User: What surface does the nanobody cover on this target, a PH domain-containing protein from Rhodobacterales?
Target: MEKFNFIVDVMNNGPIERMESFVHEEFLFFKEYGMQDRGEWLSEIRELVEGDWQFKEPNLVAENEDVLVFNHIVLDDGQKFRVTAVNFSKDGQTWRLSTHRTLIKD
Starting nanobody: QVQLVESGGGLVQVGGSLRLSCVVSGSVFSKNIMGWYRQAPGKRREMVADIISAGIAQYAGSVKGRFTISRDNAKKTSYLQMNNVKPEDTGVYYCRLLSKEFYWGQGTQVTVSS

This is the structural model for those sequences.
């Protein structure tokens, strides 16, 4: 739960510098519409952290030395999605991230 | 209420150029990510480019060197300059805004003809 609580706190309250050293040099983020490397991802995450981003209903699914899985709610054109984030670690740093979304009906 | 309106789509010849615009109306936080996505018939929607408020841009590999995204923060507008267009660039182009939520435009058709 330590990584989960840390990530949620940084993303909600910043500053992003708290997290940068925990992001592996080989980091890749696989998302529905494409892929980002470390620099690309951190640039956009900084924008969100310094903006008005807040996790909605963050919920831990699993956490150990190698993996962190959690989900949260996203609004997309007024529709709710449950987004599941799957993180893998390498050398104690976040190494791979993928997100997958499911529409929440009703 | 946040609304995104695209303009500038239409017919363009292979190798030609076209410029798309997206105007955001309504109240949005100044730090946000504006982007362009496209969808061809029978295919999934894909990212083309996005840009943060500071002007740092990212591109899909298929459009690097040919397309340029830019934004005018005072006008709450993003632009997609499409140069050297190819038949595979044909599709509906959607603008997107990401801040605390995702917002989409209704789309503008781009058709690349020989």
């Amino acid at each position: 739960m330590e990584k989960f609580n840390f990530i949620v706190d940084v993303m909600n309250n910043g500053p992003i510098e708290r997290m940068e050293s925990f992001v592996h040099e080989e980091f890749l983020f696989f998302k529905e519409y494409g892929m980002q490397d470390r620099g690309e991802w951190l640039s956009e995450i900084r924008e969100l952290v310094e903006g008005d981003w807040q996790f909605k209903e963050p919920n831990l699914v699993a956490e150990n030395e190698d993996v962190l899985v959690f989900n949260h709610i996203v609004l997309d054109d007024g529709q709710k999605f449950r987004v599941t984030a799957v993180n893998f670690s390498k050398d104690g740093q976040t190494w791979r991230l993928s997100t997958h979304r499911t529409l929440i009906k009703d | 209420q946040v609304q995104l309106v695209e303009s500038g789509g239409g017919l363009v010849q292979v190798g030609g150029s076209l410029r798309l615009s997206c105007v955001v109306s309504g109240s949005v936080f100044s730090k946000n990510i504006m982007g362009w996505y496209r969808q061809a018939p029978g295919k999934r929607r894909e990212m083309v480019a996005d840009i943060i408020s500071a002007g740092i841009a990212q591109y899909a590999g298929s459009v690097k060197g040919r397309f340029t995204i830019s934004r005018d923060n005072a006008k709450k507008t993003s632009y997609l300059q499409m140069n050297n267009v190819k038949p595979e660039d044909t599709g509906v182009y959607y603008c997107r805004l990401l801040s605390k939520e995702f917002y989409w435009g209704q789309g503008t058709q781009v058709t690349v003809s020989s």

Reply: It covers an acidic helix bearing the target's Glu40, Glu44 and Glu47, the loop around Asp52, a strand running from Val74 to Asp76, and Tyr33. Numbering is sequential along each chain, with no antibody scheme. Every structure and every gain, loss or tie here is computed, not measured. Each round alters the template, the best nanobody so far.

User: Categorise the first round: alanine 54 to arginine with lysine 100 to arginine. Ala54 in CDR2 has no steady contact, while Lys100 in CDR3 lies against the target's Asp52 and hydrogen-bonds to it through the backbone.

Reply: Affinity-enhancing, by a large predicted margin, so this becomes the template. Arg100 keeps those contacts and reaches the target's Gln54, while the binder's Arg96 gains a salt bridge to Asp76. Arg54 sits near the target's like-charged Arg46. Extra positive charge may suit this acidic surface, but neither substitution can be credited alone.

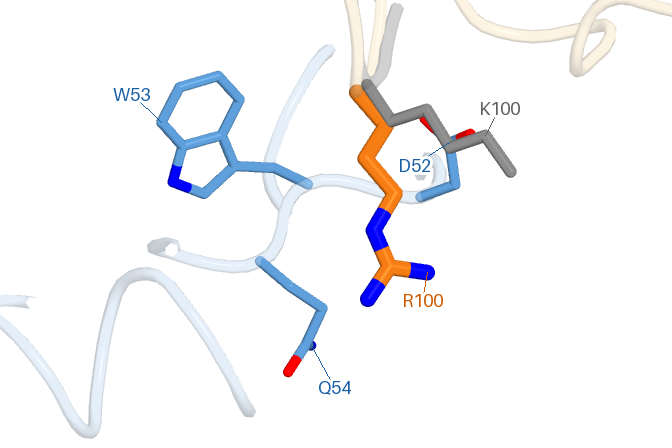
Lysine 100 to arginine beside Asp52, Trp53 and Gln54, with the old side chain gray, the new one orange and target residues blue. Here and below, any dashes link polar atoms that lie close in one sampled model; only those that persist from model to model count as bonds in the text.

User: Phe29 in CDR1 rests on the target's Gly51 and Asp52. Does phenylalanine 29 to serine improve on the template?

Reply: Yes, predicted binding improves, and the serine stays. It touches only Asp52, while the binder's Leu98 regains contact with the target's Leu48. A small polar residue may suit this acidic loop better than a ring.

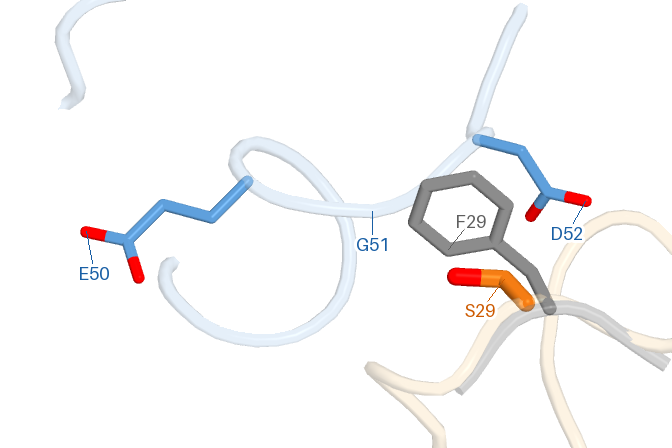
Phenylalanine 29 to serine near the target's Glu50, Gly51 and Asp52.

User: In CDR3, Glu101 touches the target's Leu75, and Phe102 lies against Val74 and Asp76, pairing backbones with Leu75 and Asp77. Does binding survive glutamate 101 to asparagine with phenylalanine 102 to leucine?

Reply: No, it is predicted to weaken sharply, and the pair is dropped. No reliable binding arrangement emerges. The strand pairing may depend on these side chains, though their roles cannot be separated.

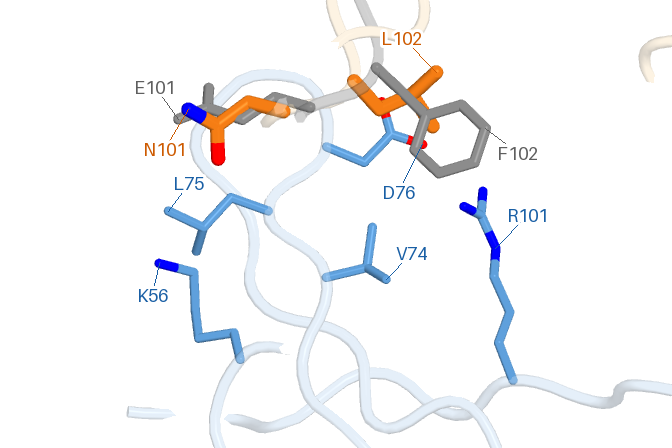
Glutamate 101 to asparagine and phenylalanine 102 to leucine near the target's Val74, Leu75 and Asp76.

User: Ile52 in CDR2 sits against the target's Glu44 and Glu47. Does isoleucine 52 to arginine improve or worsen binding?

Reply: Neither; the prediction looks neutral, so the template stands. Arginine adds hydrogen bonds to the target's Ser43 and the Glu40 backbone, but the binder's Asn32, Ser53 and Gln58 each lose one to the helix. These changes may cancel out.

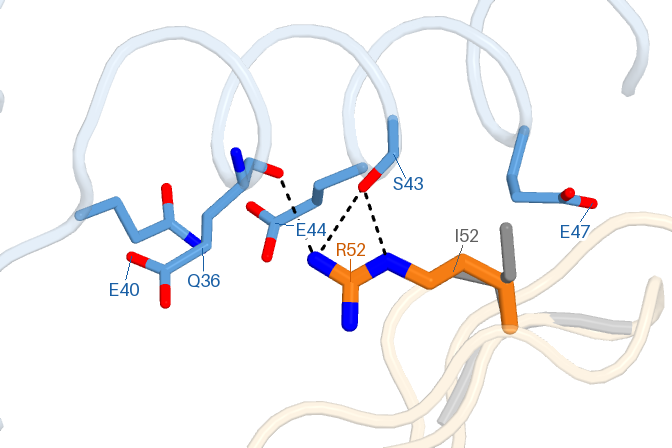
Isoleucine 52 to arginine beside the target's Glu40, Ser43, Glu44 and Glu47.

User: Asn32 in CDR1 and Ser53 in CDR2 both hydrogen-bond to the target's Glu47. Would asparagine 32 to aspartate with serine 53 to phenylalanine strengthen the grip?

Reply: No, the modelled grip is far weaker, with no dependable placement, and both are discarded. Aspartate may repel Glu47, and phenylalanine brings bulk without a hydroxyl; either could be responsible.

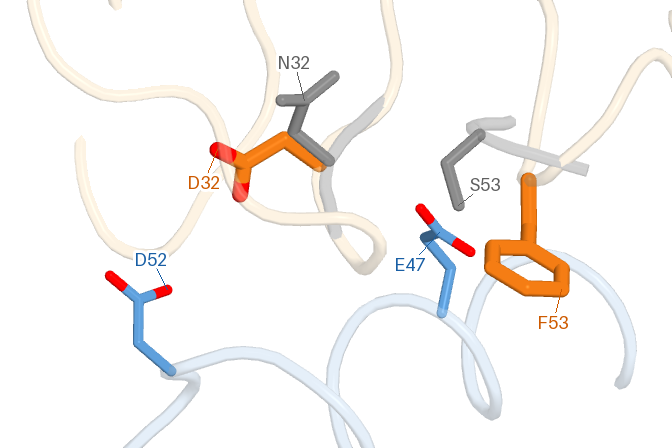
Asparagine 32 to aspartate and serine 53 to phenylalanine, laid onto the earlier pose near the target's Glu47 and Asp52.

User: Suppose the template acquires isoleucine 52 to arginine together with glutamine 58 to tyrosine. Ile52 meets the target's Glu44 and Glu47, and Gln58 hydrogen-bonds to Gln36, Glu44 and the Glu40 backbone. Which way does binding move?

Reply: Upward, the prediction says, and both enter the template. Arg52 bonds to Ser43 and Glu40 as before. Tyr58 lies on Glu40 and hydrogen-bonds to the target's Gly39 backbone. Since arginine alone is neutral, tyrosine seems to tip the balance, perhaps by bonding at a different spot from Arg52. It is untested alone.

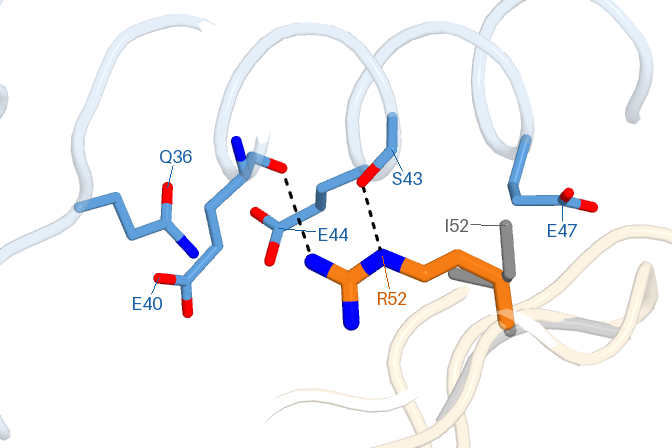
Isoleucine 52 to arginine with the target's Gln36, Glu40, Ser43, Glu44 and Glu47.

User: Asn32 now only grazes the target's Glu47, while its neighbor Ile33 contacts Glu44, Glu47 and Leu48. How would you categorise asparagine 32 to serine with isoleucine 33 to valine?

Reply: Affinity-neutral in the prediction, so neither is adopted. Ser32 makes a backbone hydrogen bond to Glu47, while the shorter Val33 no longer reaches Leu48, plausibly an even trade.

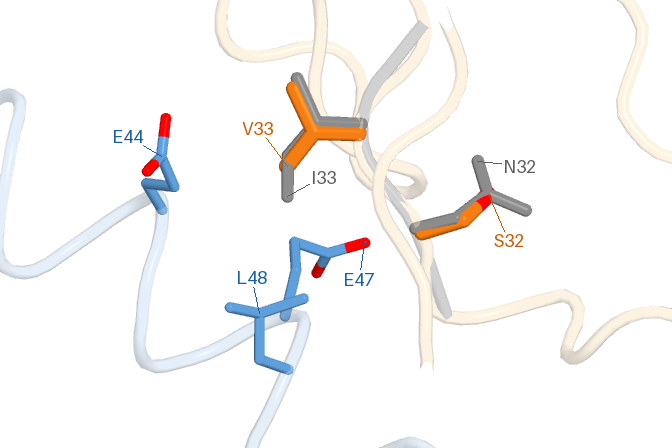
Asparagine 32 to serine and isoleucine 33 to valine beside the target's Glu44, Glu47 and Leu48.

User: Starting from those same three helix contacts, does isoleucine 33 to tyrosine give better binding than the template?

Reply: No, computed binding declines steeply, and isoleucine remains. Tyrosine touches only the target's Glu44, and the binder's Arg54 loses its packing against the helix. The ring is probably too large for a spot that accepts isoleucine or valine.

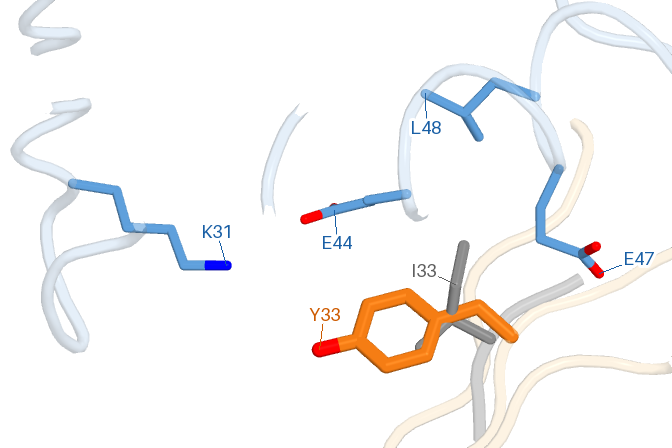
Isoleucine 33 to tyrosine among the target's Lys31, Glu44, Glu47 and Leu48.

User: Glu101 touches just the target's Leu75. Does binding come through glutamate 101 to methionine intact?

Reply: No, the predicted loss is large, so glutamate stays. Methionine finds no lasting contact, and the binder's Arg96 loses its salt bridge to the target's Asp76. Glutamate may help hold CDR3 in shape, which its one contact would not reveal.

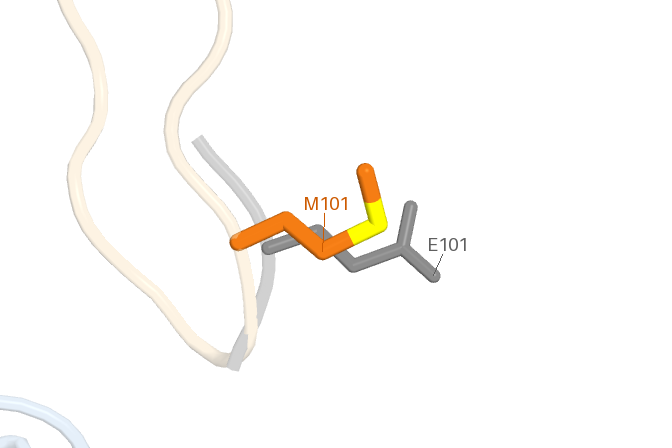
Glutamate 101 to methionine, with the old binder laid onto the new pose and no target residue close enough to draw.

User: What about arginine 52 to isoleucine with glutamate 101 to isoleucine, better or worse? Arg52 bonds to the target's Glu40 and Ser43, and Glu101 rests on Leu75.

Reply: Much worse, as modelled, and the template is unchanged. Ile52 gives up those hydrogen bonds. Ile101 still touches Leu75, yet the binder's Arg96 again loses its salt bridge. That echoes the methionine result and suggests Glu101 offers more than packing, though position 52 may share the blame.

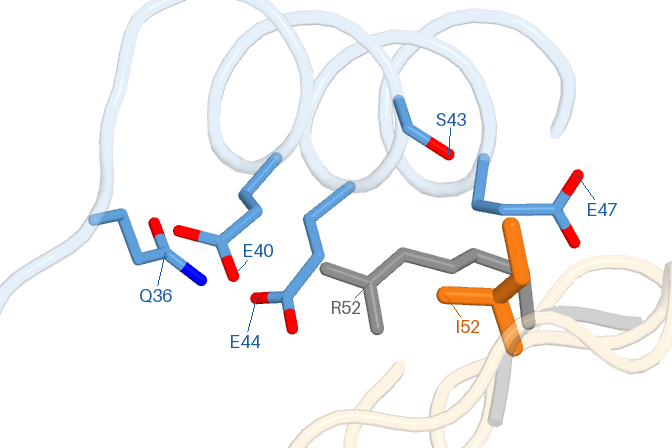
Arginine 52 to isoleucine beside the target's Glu40, Ser43, Glu44 and Glu47.

User: Ser53 now brushes the target's Glu47, and Tyr58 bonds to Gly39 and lies on Glu40. Would serine 53 to threonine with tyrosine 58 to tryptophan tighten the hold?

Reply: No, the expected hold is much weaker, and neither is kept. Thr53 hydrogen-bonds to Glu47, while Trp58 spreads over Gly39, Glu40 and Ser43 but loses the Gly39 bond. That bond may matter, but the contacts do not clearly explain so large a drop.

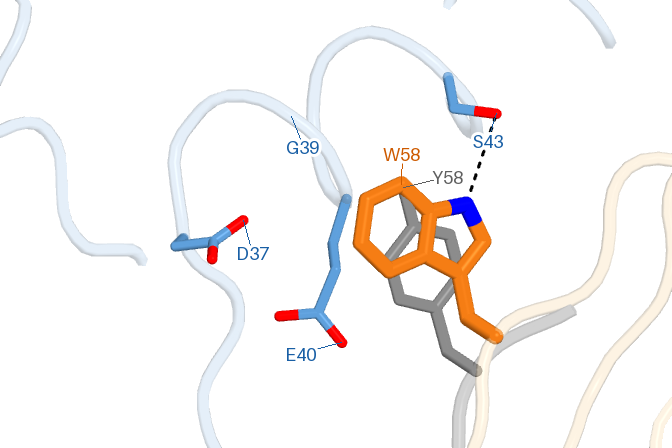
Tyrosine 58 to tryptophan near the target's Asp37, Gly39, Glu40 and Ser43.

User: Lys31 in CDR1 lies against the target's Glu50 and Gly51, and Ser99 in CDR3 skims Leu48, Asp52 and Trp53. Where would lysine 31 to tyrosine with serine 99 to threonine take binding?

Reply: Downward, by the prediction, so the template holds. Tyr31 keeps both contacts and Thr99 hydrogen-bonds to Asp52, but the binder's Ile33 slips off Leu48. Losing a positive charge beside Glu50 could contribute, though this pair cannot establish that.

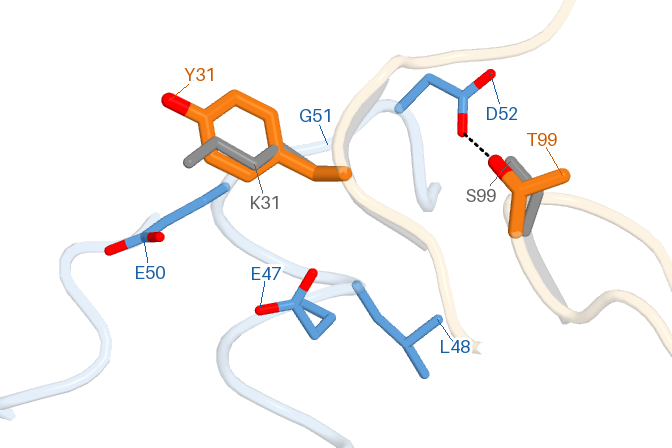
Lysine 31 to tyrosine and serine 99 to threonine near the target's Leu48, Glu50, Gly51 and Asp52.

User: Categorise lysine 31 to valine alone, again replacing the residue against the target's Glu50 and Gly51.

Reply: Strongly affinity-reducing in the model, so lysine is retained. Valine makes no stable contact, and the binder's Ile33 again leaves the target's Leu48. Valine lacks lysine's reach and charge, and both probably count here.

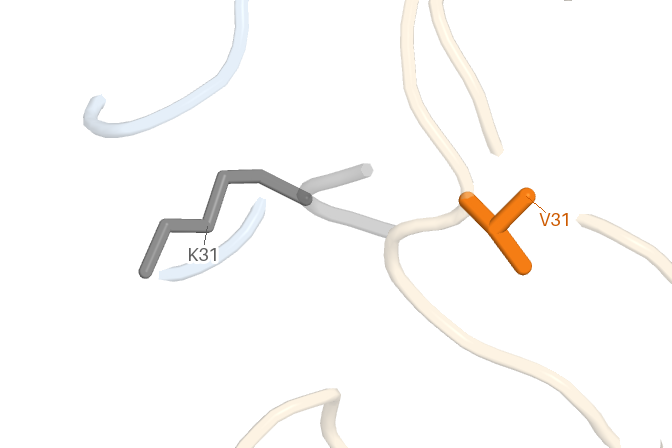
Lysine 31 to valine, with the old binder laid onto the new pose and no target residue within drawing range.

User: Arg96 in CDR3 forms a salt bridge with the target's Asp76, close to its Arg101. Phe102 pairs with the strand and touches Trp53, Val74 and Asp76. Does arginine 96 to serine with phenylalanine 102 to methionine beat the template?

Reply: No, predicted binding falls a long way, leaving no trustworthy pose, and the pair is set aside. Both rounds that replace Phe102 end this way, hinting that its ring is an anchor, but each includes another substitution.

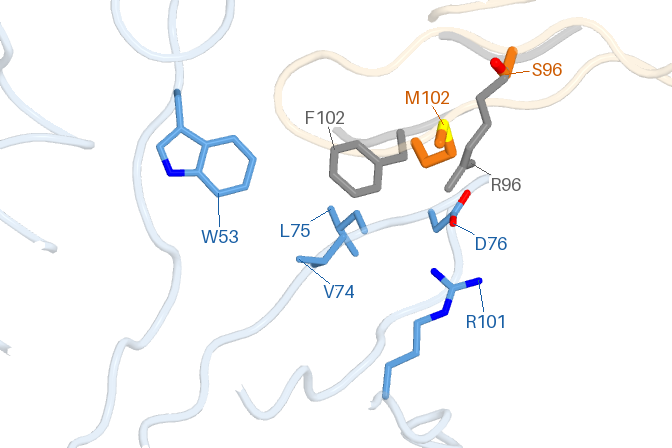
Arginine 96 to serine and phenylalanine 102 to methionine, laid onto the earlier pose by the target's Trp53, Val74 and Asp76.

User: Ser29 touches the target's Asp52, while Arg54 now lies on Arg46 and forms salt bridges with Glu47 and Glu50. Does binding withstand serine 29 to glycine with arginine 54 to serine?

Reply: No, it weakens in the prediction, and both are left out. Gly29 hardly meets Asp52, and Ser54 only grazes Glu47. The lost salt bridges are a plausible cause, though glycine could also loosen CDR1.

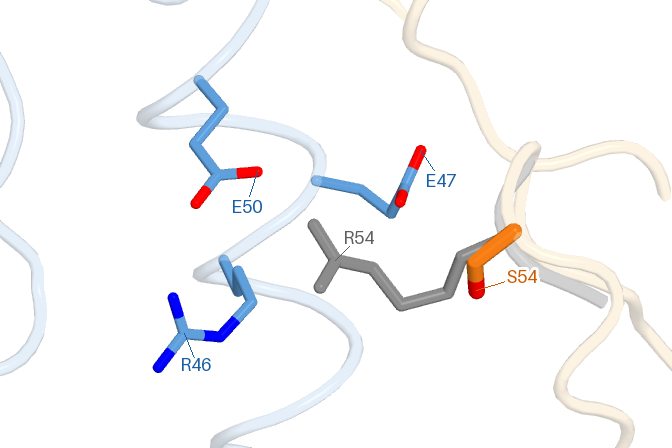
Arginine 54 to serine beside the target's Arg46, Glu47 and Glu50.

User: The binder's Asp50 in CDR2 sits near two like charges, the target's Glu40 and Glu44. Does aspartate 50 to glycine help or hurt?

Reply: It hurts predicted binding greatly, so aspartate stays. Glycine has no steady contact, and the binder's Tyr58 loses its bond to the target's Gly39. Charge repulsion cannot explain this; Asp50 may support the shape of CDR2.

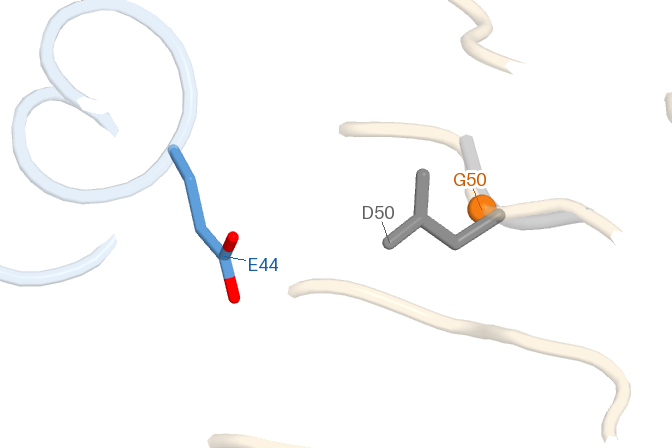
Aspartate 50 to glycine near the target's Glu44.

User: Which design comes out best?

Reply: The template carrying Ser29, Arg52, Arg54, Tyr58 and Arg100, predicted to bind far better than the start, with a confidently modelled interface.
Final nanobody: QVQLVESGGGLVQVGGSLRLSCVVSGSVSSKNIMGWYRQAPGKRREMVADIRSRGIAYYAGSVKGRFTISRDNAKKTSYLQMNNVKPEDTGVYYCRLLSREFYWGQGTQVTVSS

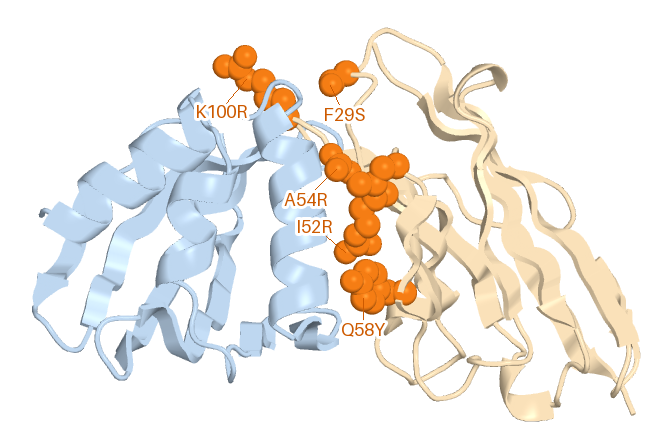
The whole final complex, with the target pale blue, the binder pale orange and side chains that differ from the start as orange spheres.

User: What does this target want from a binder?

Reply: The predictions favor long, positive side chains along its acidic helix and loop: the binder's Lys31, Arg54 and Arg100, plus Arg52 when paired with Tyr58. They favor a compact branched residue at 33 and a small polar one at 29. In CDR3, they favor Phe102 against the target's strand and Arg96 facing its Asp76, while the framework's Tyr37, Arg45 and Trp104 cover the target's Tyr33. Several of these preferences rest on paired substitutions.

They argue against bulk at binder position 33, shortening Lys31, making Glu101 hydrophobic, and trimming Asp50 to glycine, even though its charge looks mismatched.